The nanobody in this tutorial covers a mixed surface on a winged helix-turn-helix domain-containing protein from Aliarcobacter cryaerophilus. On this surface the target's helices supply leucines and glutamates, while its loops and strands add further nonpolar and charged side chains. All structures and binding outcomes described here come from computation, and none has been measured.

Target sequence: MEENNLLQIKLDKNIYYSFVDKNIIKNGEKITLTKNEVLFLELLLEKPNHLISKNIIENSVFKASVDENTLRNMVYRLRKKIDTDTIATIKDLGYIIKIK

Starting nanobody: QVQLVESGGGLVQPGGSLRLSCVASGFTFNSDYITFMGWFRQAPGKEREGLSRIMESSGSLTSYSDSVKGRFTISRDNAKNTVYLQMNSLKPEDTAVYYCARFGPPPTRSGLIRYWGQGTQVTVSS

Residues are numbered sequentially along each chain, not by an antibody scheme. At the start, binder I34 and F36 in CDR1 rest on target F19, and binder F36, F103 and L112 meet target L7. In CDR2, binder R53 hydrogen-bonds to the target's backbone. Each mutant is made from, and compared with, the best design so far, called the parent.

What happens when the binder takes F36Y, R53K and R114S together?

Result: The mutations are predicted to weaken binding, and the parent stays. In the parent, binder F36 lies against target L7 and F19, binder R53 hydrogen-bonds to the backbone of target L6 and Q8, and binder R114 forms a salt bridge with target E3. Lysine keeps arginine's charge but may not reproduce its hydrogen bonds. The mutant cannot be placed reliably, so the cause remains open.

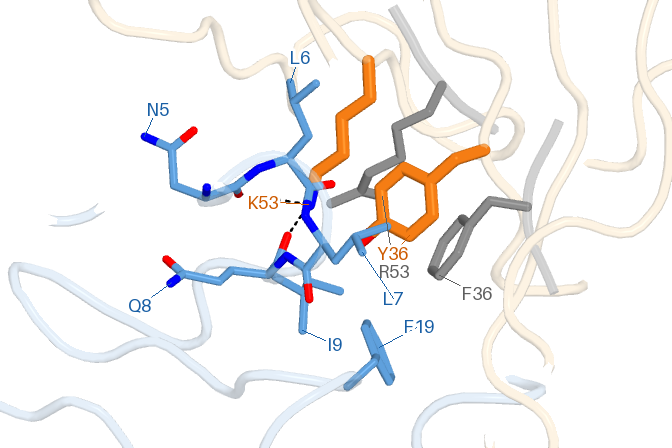
Binder R53K and F36Y near target L6, L7, Q8 and F19, with old side chains gray, new ones orange and target residues blue. Only one of the repeated predictions is pictured each time, with dashes for its possible hydrogen bonds; the text goes by what most predictions agree on, which may be fewer bonds.

How does the binder fare with I34Y in CDR1 and S60L in CDR2?

Result: This pair is predicted to weaken binding and is dropped. Binder I34 normally sits against target F19, E42 and E46, and binder S60 against target P48. A tyrosine ring may be too bulky for the isoleucine's place, though there is no dependable structure to show it.

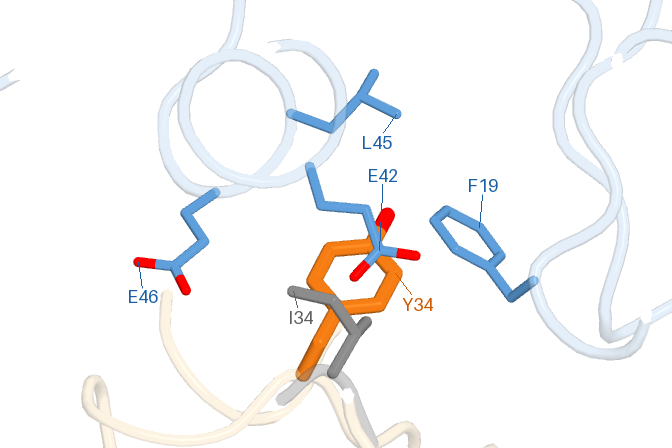
Binder I34Y beside target F19, E42, L45 and E46.

What do S31A, S60R and F103L do, one in each CDR?

Result: Binding is predicted to weaken, so none is kept. Binder S31 only grazes target E46 and binder S60 rests on target P48, while binder F103 covers target L6 and L7. Leucine is nonpolar too, but may cover them less well than a broad ring. The mutant's own contacts are uncertain.

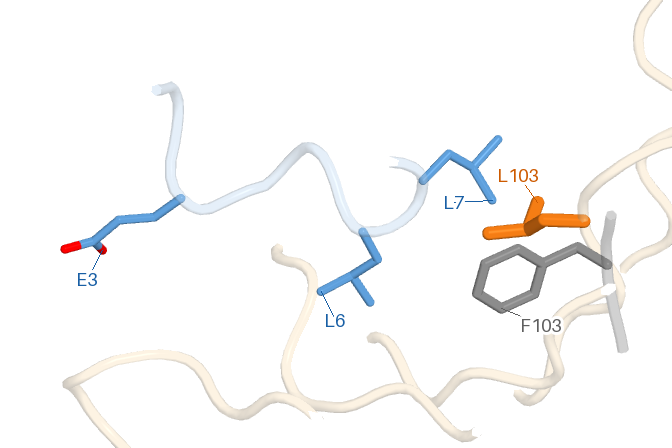
Binder F103L with target E3, L6 and L7.

What if one CDR1 side chain shrinks and another grows, with I34V and F36W?

Result: The exchange is predicted to weaken binding, and the parent stands. Both original residues touch target F19. Valine may leave a gap there and tryptophan may crowd its surroundings, but no trustworthy pose is available to separate these possibilities.

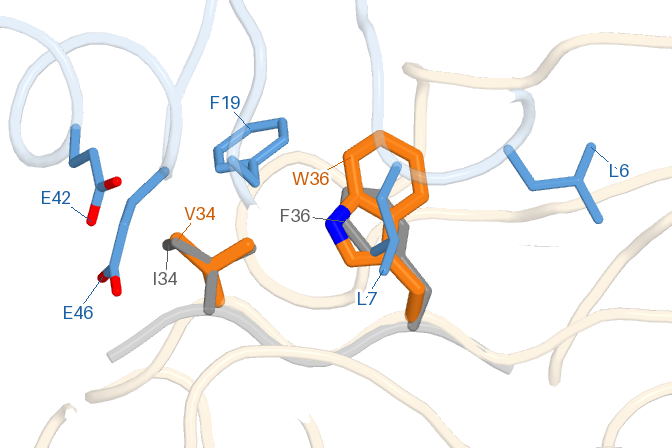
Binder I34V and F36W, laid onto the parent's pose, near target L7, F19, E42 and E46.

What follows from P105I and R114S, both in CDR3?

Result: The pair is predicted to strengthen binding greatly, and this mutant becomes the parent. Binder P105 only brushes target F19 and K22, whereas I105 settles onto target F19 and V20. Elsewhere, the backbone of binder P106 gains a hydrogen bond to target K22, binder T108 reaches target K35, and binder M55 reaches target F19. R114S gives up the salt bridge with target E3, which appears dispensable here. Better nonpolar packing and a loop freed from one proline are plausible reasons for the gain, although neither mutation is tested alone.

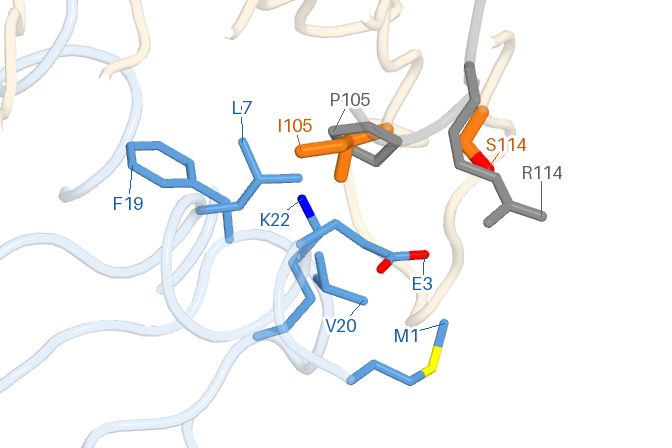
Binder P105I and R114S with target E3, L7, F19, V20 and K22.

How does this parent respond to I34N, L61I and S110Y?

Result: Binding is predicted to weaken sharply, and the mutations are discarded. In the parent, binder I34 contacts target F19 and E42, binder L61 nestles among target I9, F19, L45 and P48, and binder S110 hydrogen-bonds to the backbone of target D21. Polar asparagine is probably a poor partner for a phenyl ring, but the mutant's placement is unresolved and any of the mutations could contribute.

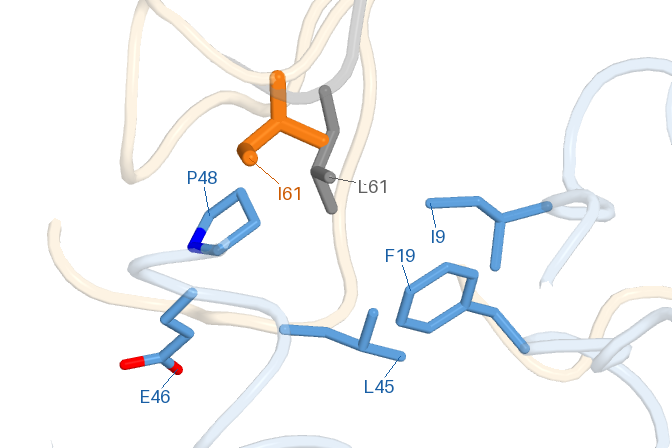
Binder L61I, laid onto the parent's pose, among target I9, F19, L45 and P48.

What is the effect of M55V and S58N in CDR2, combined with I105L?

Result: The set is predicted to weaken binding greatly and is not kept. Binder M55 spans target F19 and E46, while the shorter valine makes no lasting contact. Binder N58 stays peripheral, like the serine. Binder L105 keeps target F19 and V20 and adds L7, and binder P107 gains target L39, but binder L112 loses target V20. Losing methionine's reach is one likely cost.

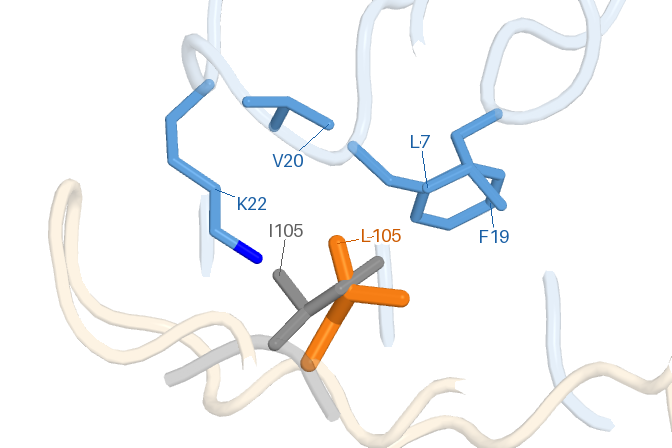
Binder I105L next to target L7, F19, V20 and K22.

Where do S110K and L112V take the design?

Result: They are predicted to strengthen binding, and both enter the parent. Binder K110 trades serine's hydrogen bond to the target backbone for packing against target D21 and K22. Binder V112 holds target L7 and V20, as leucine does. A longer side chain at 110 may help, but the contacts explain the gain only partly, since binder M55 loses target F19 and binder I105 loses target V20.

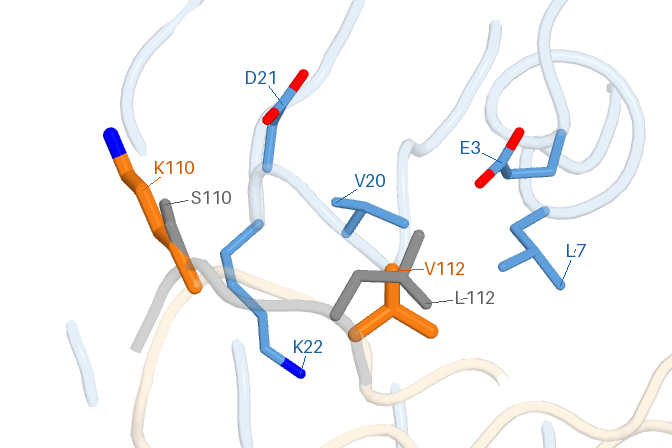
Binder L112V and S110K with target L7, V20, D21 and K22.

What comes of introducing tyrosines through F36Y and R109Y?

Result: The pair is predicted to weaken binding severely, leaving the parent in place. Binder R109 hardly meets target K22, whereas binder F36 presses on target L7 and F19. A hydroxyl among those nonpolar groups could be costly to bury. With no reliable model of this complex, however, R109Y cannot be cleared.

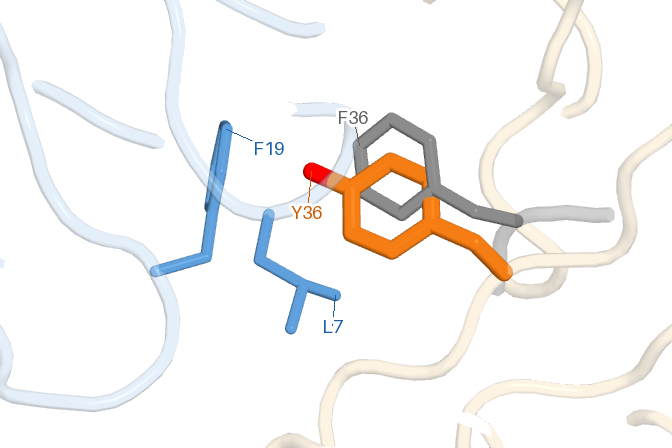
Binder F36Y beside target L7 and F19.

How do R53H in CDR2 and F103M in CDR3 compare with the parent?

Result: Binding is predicted to weaken greatly, and neither is retained. Binder H53 leans on target L7 but lacks arginine's hydrogen bonds to the backbone of target L6 and Q8. Binder M103 contacts target L6 and L7, where the parent's ring contacts E3 and L7, and binder M55 regains target F19. The missing hydrogen bonds, the missing ring or both may account for the loss.

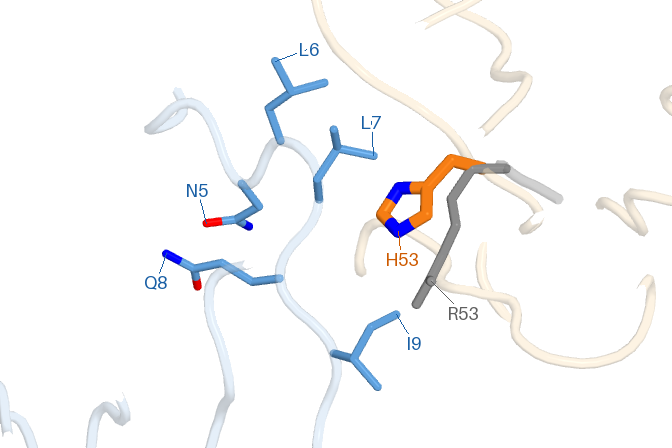
Binder R53H along target residues N5 to I9.

What changes with S60Y, P107W and K110Q?

Result: Predicted binding is essentially unchanged, so the parent stays. Binder S60 and P107 only skim the target. In their place, Y60 lies on target K47, P48 and H50, and W107 on target E42 and E46. Binder Q110 keeps target D21 and hydrogen-bonds to its backbone, but gives up target K22. These positions appear to have room for large side chains, yet added contact need not bring a net gain.

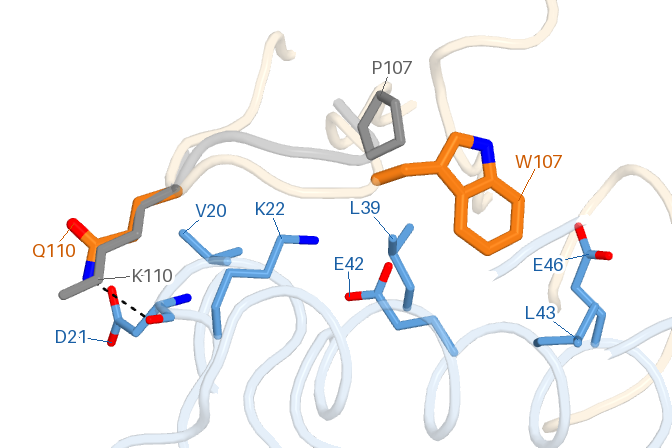
Binder P107W and K110Q with target D21, K22, E42 and E46.

What happens to the design with F103V and P106E?

Result: These mutations are predicted to weaken binding by a wide margin and are set aside. Binder V103 still touches target L7 but no longer reaches target E3. Binder E106 loses the backbone hydrogen bond that P106 makes to target K22, and forms no salt bridge despite its complementary charge. Proline may serve by holding the loop in shape, and valine may be too small to replace the ring.

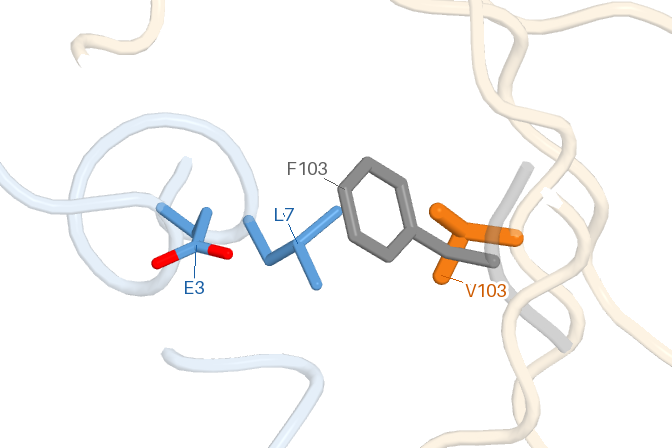
Binder F103V near target E3 and L7.

How does the interface take M55H, L61Y and F103Y?

Result: A large weakening of binding is predicted, and the parent is unchanged. In the parent, binder M55 lies along target E46, binder L61 on target I9 and P48, and binder F103 on target E3 and L7. Each mutation adds a polar group where a nonpolar side chain packs, and L61Y adds considerable bulk. Either could interfere, though no clear pose emerges.

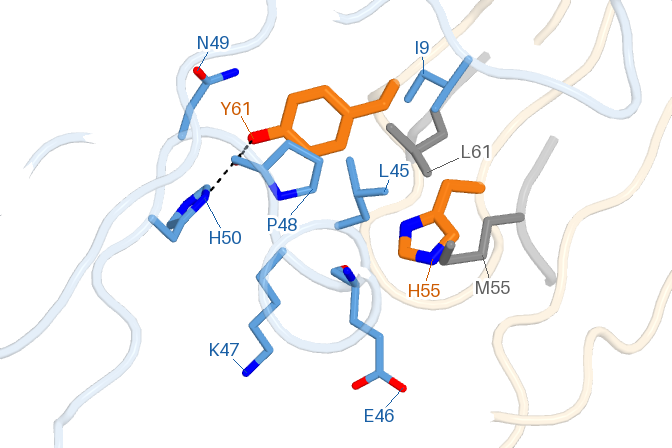
Binder L61Y and M55H with target I9, L45, E46 and P48.

What about T108N and G111A, within CDR3?

Result: The pair is predicted to weaken binding and goes no further. Binder T108 rests on target K35, whereas N108 merely grazes target K22. Binder G111 makes a backbone-to-backbone hydrogen bond with target V20 that A111 lacks, and binder I34 also loses target E42. Glycine permits backbone shapes and close approaches that alanine resists, which may matter here.

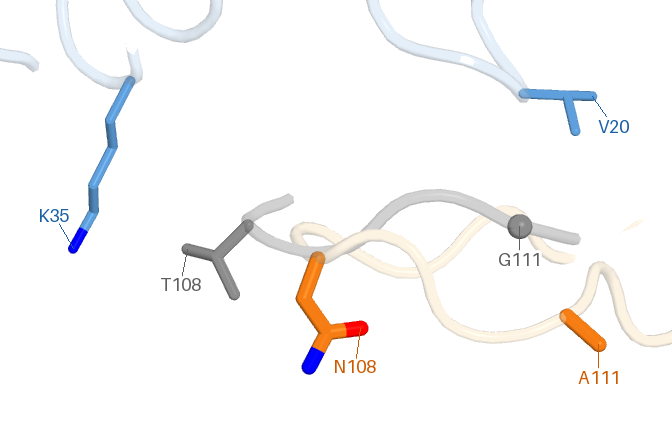
Binder T108N and G111A with target V20 and K35.

What does I34N do when paired with P107Y?

Result: Together they are predicted to weaken binding greatly, and both are dropped. Binder I34 fits against target F19, E42 and E46, while binder P107 makes only glancing contacts. The mutant has no well-defined position on the target. Because tryptophan at 107 is tolerated in an earlier mutant, suspicion falls more on I34N, without proof.

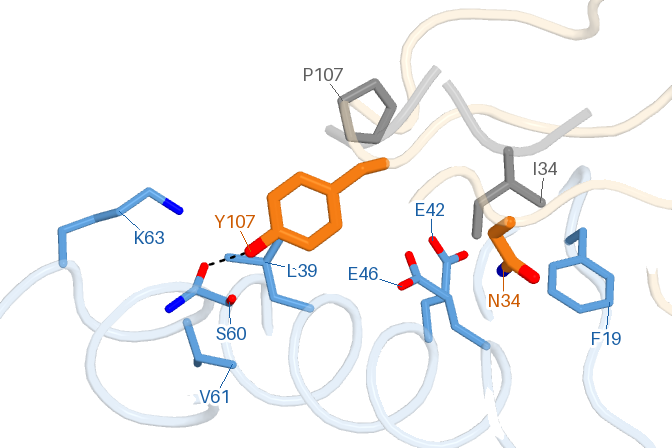
Binder P107Y and I34N near target F19, L39, E42 and E46.

How do G104D, P107R and the reversal V112L play out?

Result: The combination is predicted to strengthen binding and becomes the parent. Binder R107 replaces proline's glancing contacts with a salt bridge to target E46. Binder S57 and S58 gain hydrogen bonds to that same glutamate, S58 to its backbone, and binder M55 returns to target F19. Binder position 104 has no stable contact before or after, and position 112 keeps target L7 and V20. The polar network around target E46 is the likeliest explanation, though no mutation is isolated.

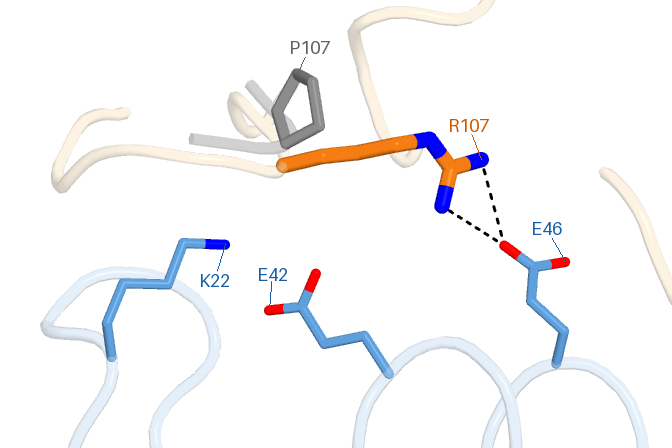
Binder P107R with target K22, E42 and E46.

What is the outcome of S57R and L61I, both in CDR2?

Result: Binding is predicted to weaken, and the parent is retained. Binder R57 loses serine's hydrogen bond to target E46 and finds no steady partner, so a positive charge near a glutamate does not guarantee a salt bridge. Binder I61 keeps target I9 and L45 but exchanges target F19 for P48. A new backbone hydrogen bond between binder G50 and target M1 apparently does not compensate.

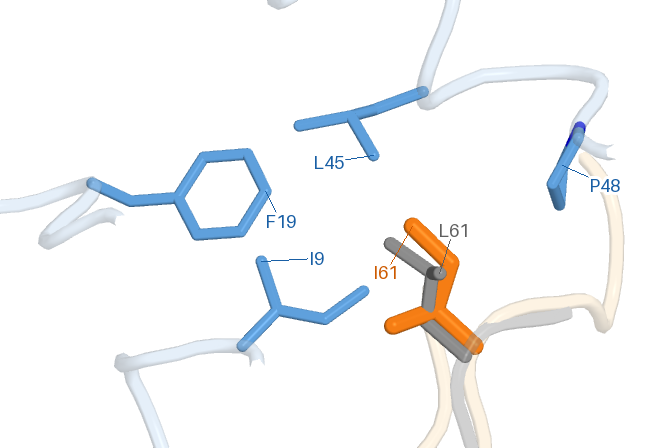
Binder L61I among target I9, F19, L45 and P48.

The best design overall carries G104D, P105I, P107R, S110K and R114S, all in CDR3, with leucine restored at 112. It is predicted to bind far more strongly than the start, and its interface is modelled with confidence.

Final nanobody: QVQLVESGGGLVQPGGSLRLSCVASGFTFNSDYITFMGWFRQAPGKEREGLSRIMESSGSLTSYSDSVKGRFTISRDNAKNTVYLQMNSLKPEDTAVYYCARFDIPRTRKGLISYWGQGTQVTVSS

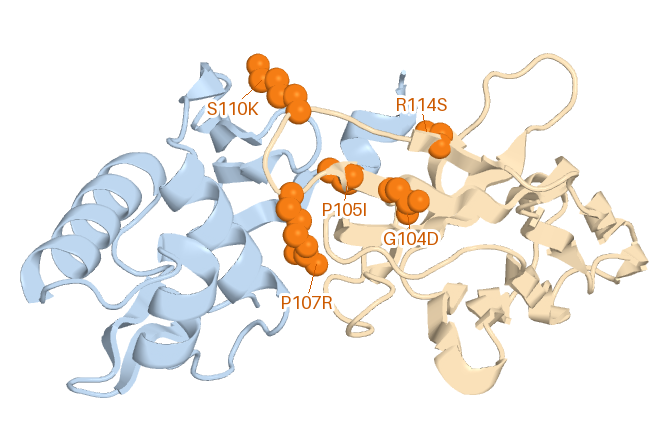
The whole final complex, with the target pale blue, the binder pale orange and side chains that differ from the start as orange spheres.

For this target, the predictions favor close nonpolar packing over target L7, F19 and V20, extending to I9 and L45. The binder supplies it with phenylalanines at 36 and 103, isoleucines at 34 and 105, methionine at 55, leucine at 61, and leucine or valine at 112. Its framework residue F40 covers target E3 and L6.

Around that core, they favor well-placed polar contacts. Binder R53 bonds to the backbone of target L6 and Q8, while binder R107, S57 and S58 surround target E46. Binder P106 and G111 offer their backbones to target K22 and V20, and binder T108 rests on target K35. Binder positions 60, 107 and 110 accept some variety, and 114 can do without its salt bridge.

Because mutations always come in groups here, the warnings are inferences. The predictions argue against resizing binder positions 34, 36, 55 and 103 or making them more polar, against reshaping binder L61, and against giving up the hydrogen bonds of binder R53, S57, P106 and G111.